Reading mutations in a minibinder for a CoA-binding protein

The target is a CoA-binding protein from Nitrososphaerota, or possibly one domain of it.

Target sequence: MKRDGHTDEQIRTMLEGARRVAVVGMSRSAAKAAGHIPRYLDGCGYDVVPVNPNAKHICGRRSYSHIAEVEGKIDIVDVFRPSDQAASVVREALAKRPGMIWLQEGIYSGEAEELARREGVPLVYNRCIMVEHRRLVGAGGHQAR

Starting binder, 76 residues: SEELREDAIEFFKFLYRLYKRMRKNGFSRAEIRQFLLESIRIFLKVMGIRLPDKDVEELTEAVLEEFERLAREEGR

This is the structural model for those sequences.
């Protein structure tokens, strides 16, 4: 799988500076990556916003059918959708002007990458945000500004 | 229950993928063990399962030992 070109410092800075993480494709099941990883982020102090049309609430939080419904600044859009859906998700997310977009492990789309590049929004892909957070920020929690 | 067993199997598979990713990223055994412990705690909490801390530590070590065995069998 292709690698994004972000350095460890770039990734760490983005994770440390973020507060709100919109999770597209968040699952109610803690047994799945899409359920477990957002719970890890929530436990670290991030403001996790579920985006999943198939649930009204996840982890005691309202789940939005579309990312466009989320009001306010989104620092990270964390995507748990298959690669063949990534471009449509990224196009919709870009309208929110997020600080960055993160395609989870196993997810890559050349179209999504081009869309994000044109808008100047950092795109991380084929990385597990939980592993990178632990490696670069640590398990001690998150303190947003 | 049948749902709990299915969830545990799915979670175990997720943890093994996580283990392999962490190994590739150069995490030490101790670091991986700690991260697995934290992940298992999250899972148990969501499932409503309460265990003494000592038992969670022992479960974590057993899981890590099994992952190490599986990785050896895969020829890595």
């Amino acid at each position: 799988m292709k690698r994004d070109g972000h350095t460890d410092e770039q990734i760490r800075t983005m994770l440390e500076g973020a507060r709100r993480v919109a999770v597209v494709g968040m699952s109610r099941s803690a047994a799945k990556a899409a359920g477990h990883i957002p719970r890890y982020l929530d436990g670290c102090g991030y403001d996790v916003v579920p985006v999943n049309p198939n649930a009204k609430h996840i982890c005691g939080r309202r789940s939005y059918s579309h990312i466009a419904e989320v009001e306010g600044k989104i620092d990270i859009v964390d995507v748990f959708r298959p690669s063949d859906q990534a471009a449509s998700v990224v196009r919709e997310a870009l309208a929110k002007r997020p600080g960055m977009i993160w395609l989870q492990e196993g997810i890559y789309s050349g179209e999504a990458e081009e869309l994000a590049r044109r808008e100047g929004v950092p795109l991380v892909y084929n990385r597990c945000i939980m592993v990178e957070h632990r490696r670069l920020v640590g398990a001690g929690g998150h303190q947003a500004r | 229950s049948e749902e709990l067993r299915e969830d545990a199997i799915e979670f175990f598979k997720f943890l093994y993928r996580l283990y392999k990713r962490m190994r590739k990223n150069g995490f030490s055994r101790a670091e991986i063990r700690q991260f697995l412990l934290e992940s298992i705690r999250i899972f148990l909490k969501v499932m409503g399962i309460r265990l003494p801390d000592k038992d969670v530590e022992e479960l974590t070590e057993a899981v890590l030992e099994e992952f190490e065995r599986l990785a050896r069998e895969e020829g890595r």

All structures and binding effects described here are computed predictions, not measurements.

What does L18→G + F27→L do to affinity, compared with the template (the best design so far, here the starting binder)? It is predicted to reduce it. In the template, L18 in helix 1 rests against target M130, and the loop residue F27 against target V131, R134 and R135. Both mutations remove hydrophobic surface, and glycine can loosen a helix, but the variant has no reliable pose to show what goes wrong.

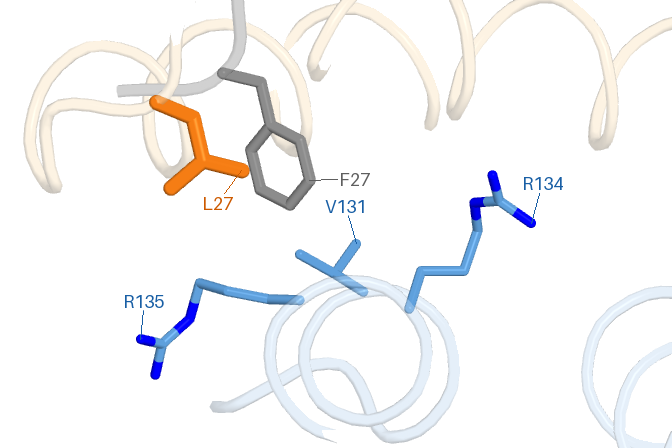
F27→L beside target V131, R134 and R135, with the old side chain gray, the new one orange and target residues blue. These views use one predicted model apiece and draw its polar contacts as dashes; only those that persist from model to model count as bonds in the text.

Is Q34→Y worth synthesizing for tighter binding? No, it is predicted to bind worse. Binder Q34, in helix 2, only grazes target R134. A bulky ring may fit this edge poorly, though the variant's pose is too uncertain to tell.

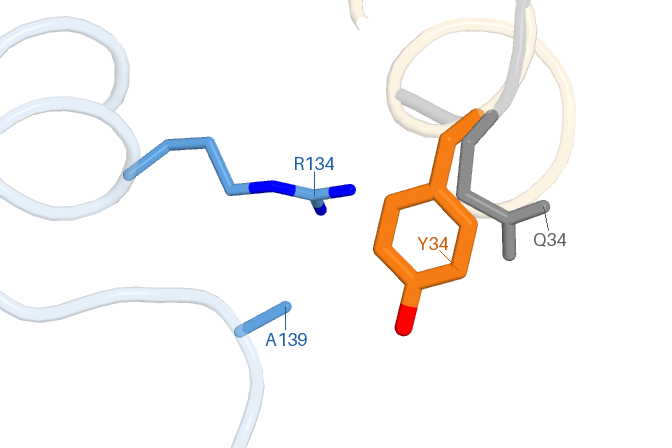
Q34→Y, laid onto the template's pose, near target R134 and A139.

How does S39→P alter the interaction? The predicted interaction is greatly diminished. Binder S39 lies within helix 2, just brushing target H36. No dependable pose emerges, but proline lacks the backbone NH a helix needs, so it probably distorts this binding helix.

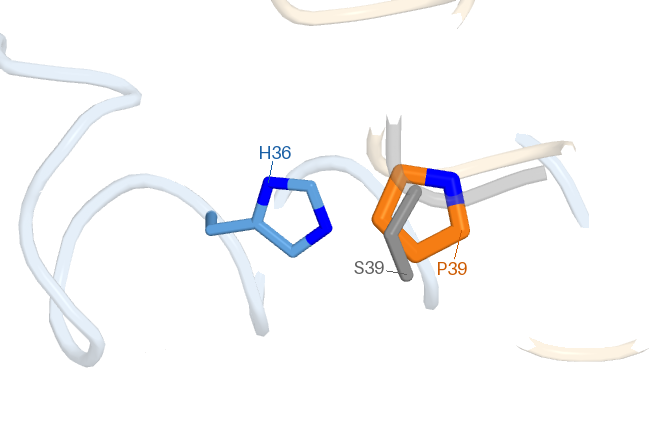
S39→P, laid onto the template's pose, near target H36.

Following V46→E, how does the binder compare with the template? It is predicted to bind far better. In helix 2, valine touches only target A30. Glutamate keeps that contact and reaches target R39 to form a salt bridge. The new charge pair likely explains the gain, even though binder L18 loses contact with target M130. This variant becomes the template.

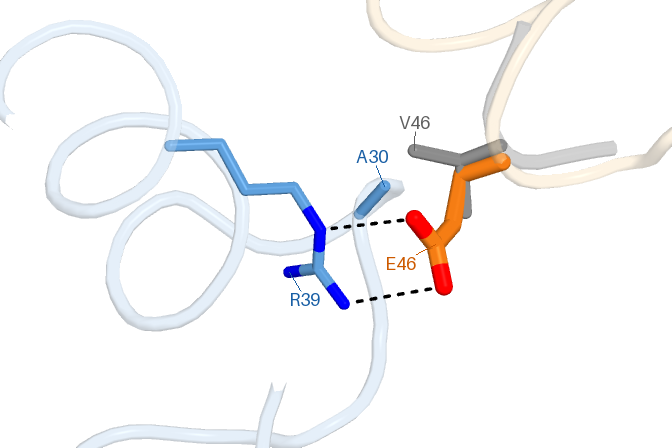
V46→E with target A30 and R39.

Would F27→H outcompete the template? No, it is expected to lose by a wide margin. Phenylalanine lies across target V131, R134 and R135, whereas histidine keeps only R135, and several other binder contacts slip. A polar ring seems ill suited to a patch made of valine and the hydrocarbon stems of arginines.

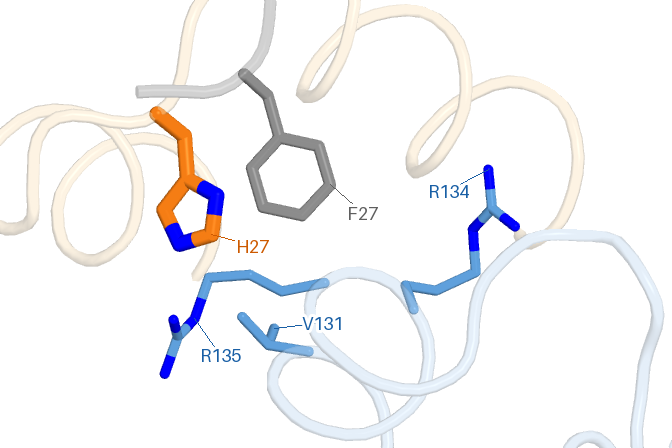
F27→H with target V131, R134 and R135.

How would F11→L + F43→V change engagement with the target? It weakens modelled engagement sharply. At position 11 in helix 1, leucine keeps target A31 but loses H36. At position 43 in helix 2, valine keeps target A30 but loses A31. Shrinking both rings probably leaves this alanine-rich loop poorly covered, though their separate costs are unknown.

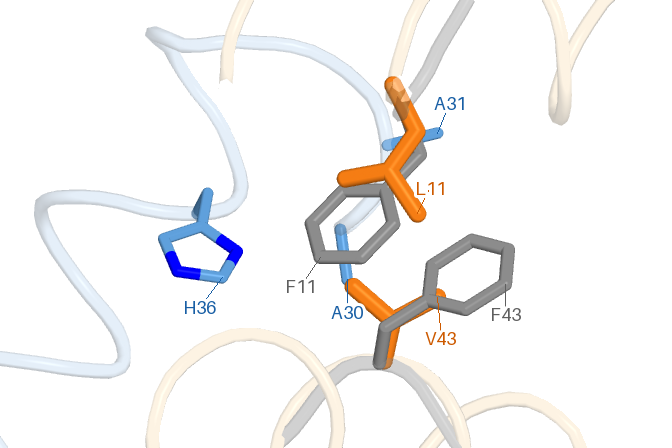
F11→L + F43→V with target A30, A31 and H36.

What happens to affinity with R17→Q + R21→S? Predicted affinity rises. Both positions are in helix 1, and neither residue at 17 makes lasting contact with the target. R21 lies against target V131 and forms a salt bridge with target E105, while serine only skims them. The contacts do not explain the gain, and neither mutation can claim it alone. Both enter the template.

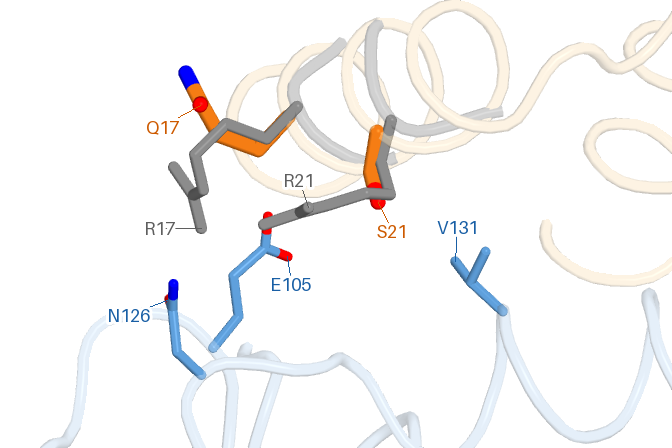
R17→Q + R21→S with target E105, N126 and V131.

Is F11→K + I42→L worth making for a tighter binder? No, it is expected to bind far worse. Lysine still touches target A31 and hydrogen bonds to target H36 and the backbone of A30. Leucine, in helix 2, meets target H36 and R39 just as isoleucine does. Partly burying a charge at 11 may cost more than the hydrogen bonds return, but the pair leaves the cause unsettled.

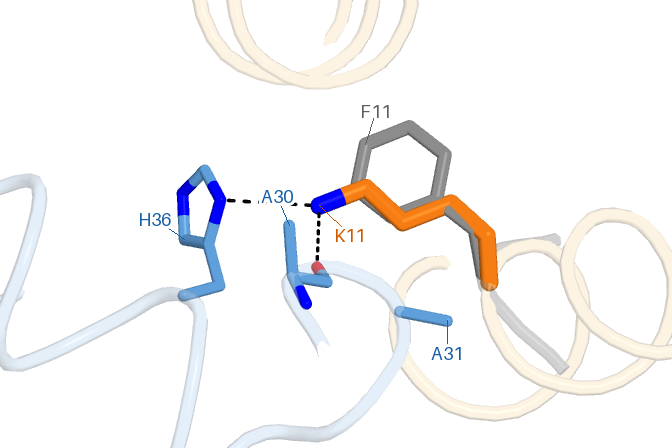
F11→K with target A30, A31 and H36.

What effect does E10→D + F35→M have on the interaction? The computed interaction is enhanced. In helix 1, E10 leans on target A31 and K32, whereas the shorter aspartate forms a salt bridge with K32. In helix 2, methionine retains phenylalanine's contacts with target Y40, M130 and R134, giving up V131. Binder S39 also gains a hydrogen bond to target H36. Better charge pairing, a more pliable hydrophobic side chain, or both may help. The template takes both mutations.

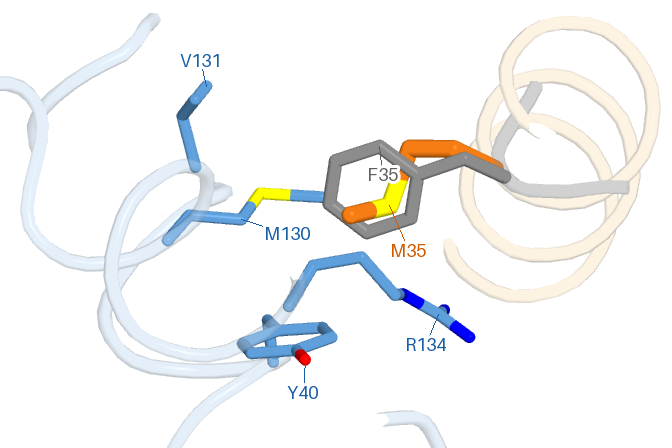
F35→M with target Y40, M130, V131 and R134.

With D7→E + I42→Y, how does binding compare with the template's? It is predicted to be comparable. Glutamate, in helix 1, keeps aspartate's contact with target A31 and adds a hydrogen bond to target S29. Tyrosine keeps target R39 but trades H36 and Y40 for H142. Gains and losses may cancel, and the template stays.

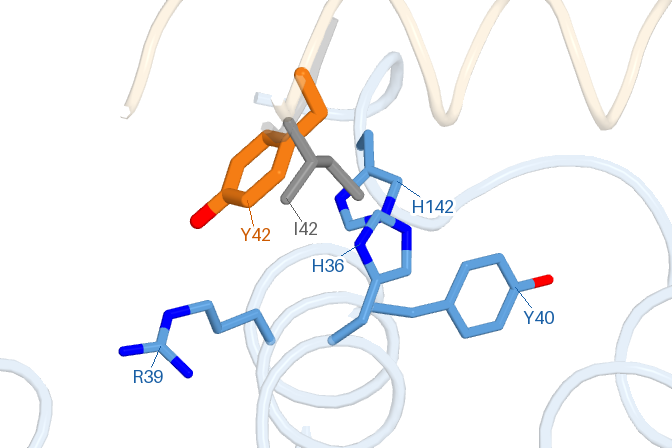
I42→Y with target H36, R39, Y40 and H142.

Would F14→A beat the template to the target? No, it is predicted to lose heavily. From helix 1, F14 nestles against target A33, H36 and I37. Alanine scarcely reaches target A31 and A33, and binder F11 loses target H36 too. Removing the ring likely leaves a hollow in the hydrophobic middle of the interface.

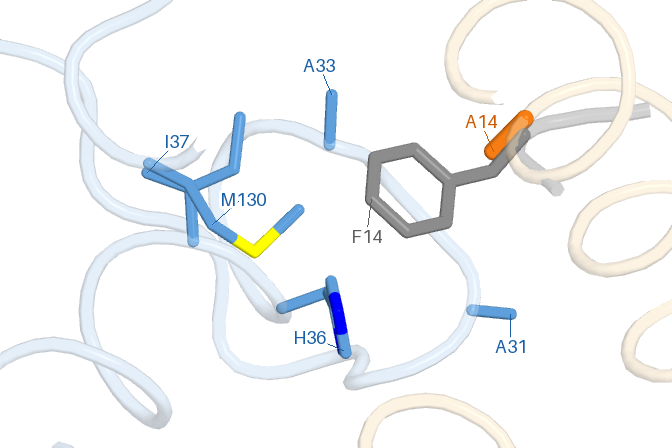
F14→A with target A31, A33, H36, I37 and M130.

What would S39→L + F43→W do to engagement? Predicted engagement becomes much weaker. Serine touches and hydrogen bonds to target H36; leucine also touches it, bonds to it through the backbone, and reaches target M130. Tryptophan covers target A30 and A31 as phenylalanine does. Binder D7 and I42 lose contacts with target A31 and Y40, respectively, so the added bulk may disturb the fit.

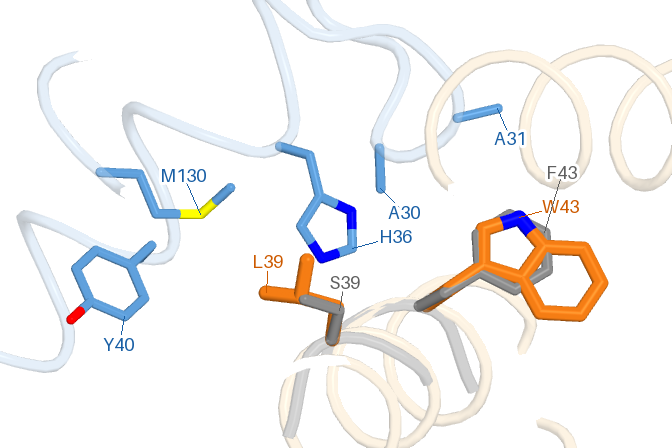
S39→L + F43→W with target A30, A31, H36, Y40 and M130.

How does affinity respond to N25→D + M35→Y? It is predicted to fall. N25, in helix 1, touches target V131, while aspartate finds no stable partner. Tyrosine contacts target R134, with a backbone hydrogen bond, but abandons methionine's contacts with target Y40 and M130. Losing nonpolar contact at either position could be responsible.

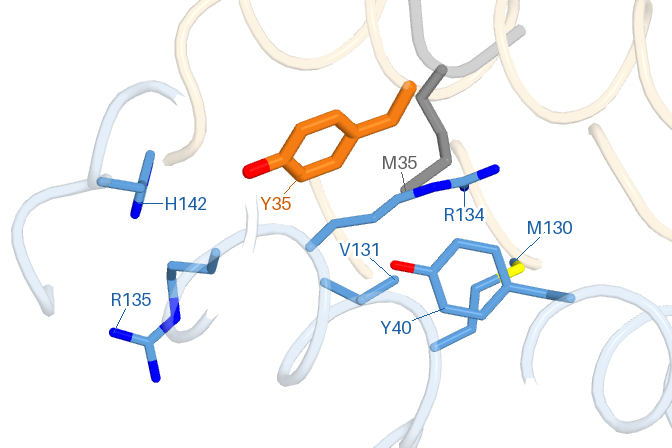
M35→Y with target Y40, M130, V131, R134, R135 and H142.

Does F11→L + I42→D merit synthesis for tighter binding? Probably not, as predicted binding looks about the same. Leucine again loses target H36 but keeps A31, adding a hydrogen bond between their backbones. Aspartate gives up target R39 and Y40 and hardly meets H36. A new salt bridge from binder K24 to target E105 may compensate. This tolerance of L11 casts suspicion on F43→V in the earlier pair, although the template has since changed.

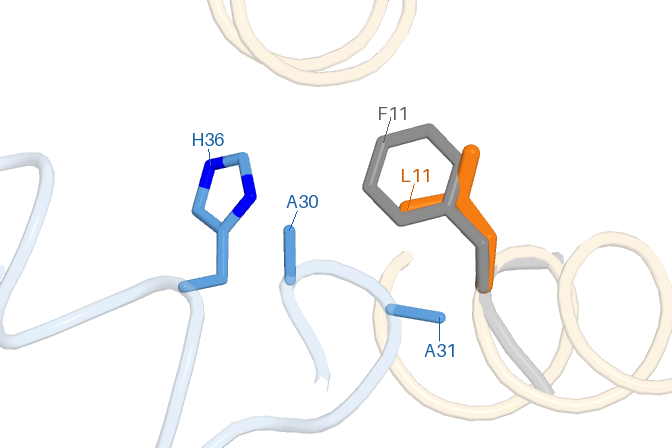
F11→L with target A30, A31 and H36.

How is the interaction affected by F27→L + E46→D? It is essentially unaltered in the prediction. Aspartate preserves the contact with target A30 and the salt bridge to target R39. Leucine keeps only target R135, as histidine did, so lost contacts alone seem not to explain histidine's result. Staying hydrophobic may matter more at 27.

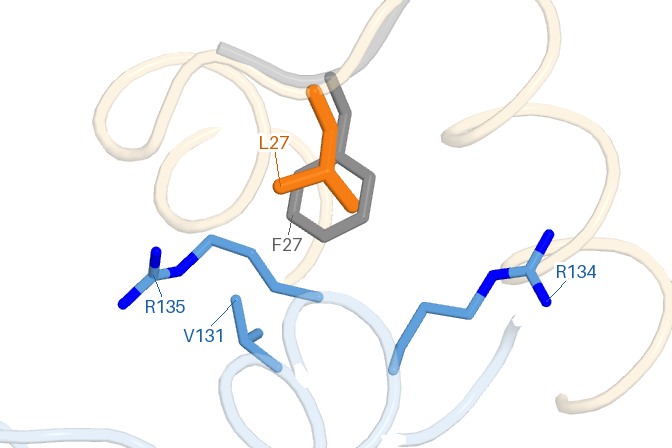
F27→L with target V131, R134 and R135.

After N25→R, how does the binder measure up to the template? It is expected to bind comparably. Arginine trades asparagine's contact with target V131 for a salt bridge to target E105 and a hydrogen bond to the backbone of target N126. Binder D7, F14 and F27 each lose a contact, perhaps offsetting those bonds. The template stays.

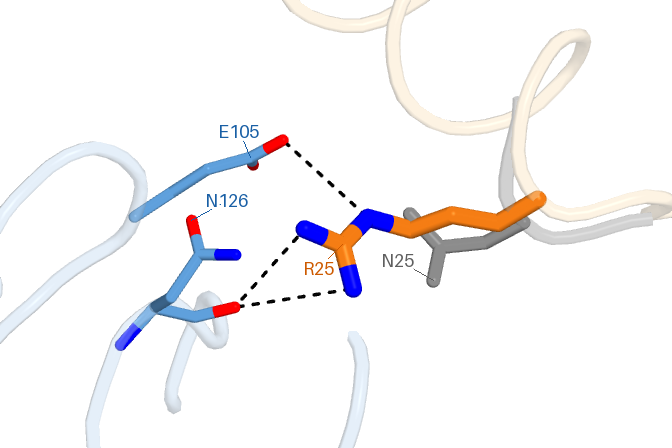
N25→R, with the template laid onto the new pose, near target E105 and N126.

The best design carries E10→D + R17→Q + R21→S + F35→M + V46→E. It is predicted to bind far better than the starting binder, with a confidently modelled interface.

Final binder: SEELREDAIDFFKFLYQLYKSMRKNGFSRAEIRQMLLESIRIFLKEMGIRLPDKDVEELTEAVLEEFERLAREEGR

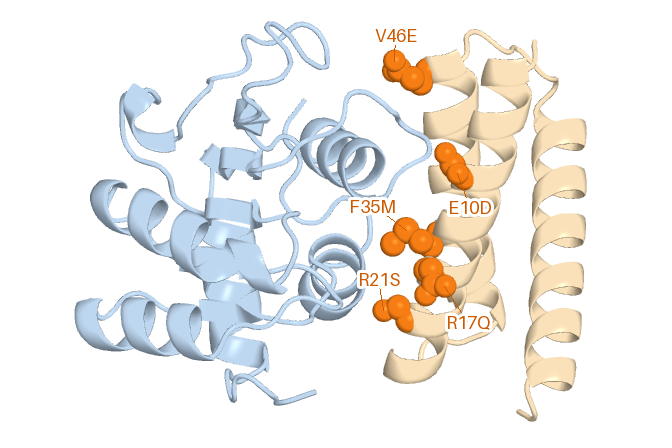
The final complex, with the target pale blue, the binder pale orange and side chains that differ from the start as orange spheres.

For this target, the predictions favor a hydrophobic center bordered by acidic side chains. Keep binder F14 against target A33, H36 and I37, and F43 over target A30 and A31. Binder positions 11 and 27 suit phenylalanine, with leucine tolerated in some pairings, while methionine at 35 fits against target Y40, M130 and R134. A small serine at binder position 39 suits target H36, and position 42 appears permissive.

At the border, the clearest predicted gain comes from an acid at binder position 46 facing target R39. Binder D10 and E38 pair with target K32 and R134. Salt bridges to target E105 appear optional, and in the final model binder S21 hydrogen bonds to it instead.

The predictions argue against alanine at binder position 14, histidine at 27, tyrosine at 34 and proline at 39. On the weaker evidence of paired mutations, they also discourage lysine at 11, glycine at 18, aspartate at 25, tyrosine at 35, bulk at 39 and resizing F43.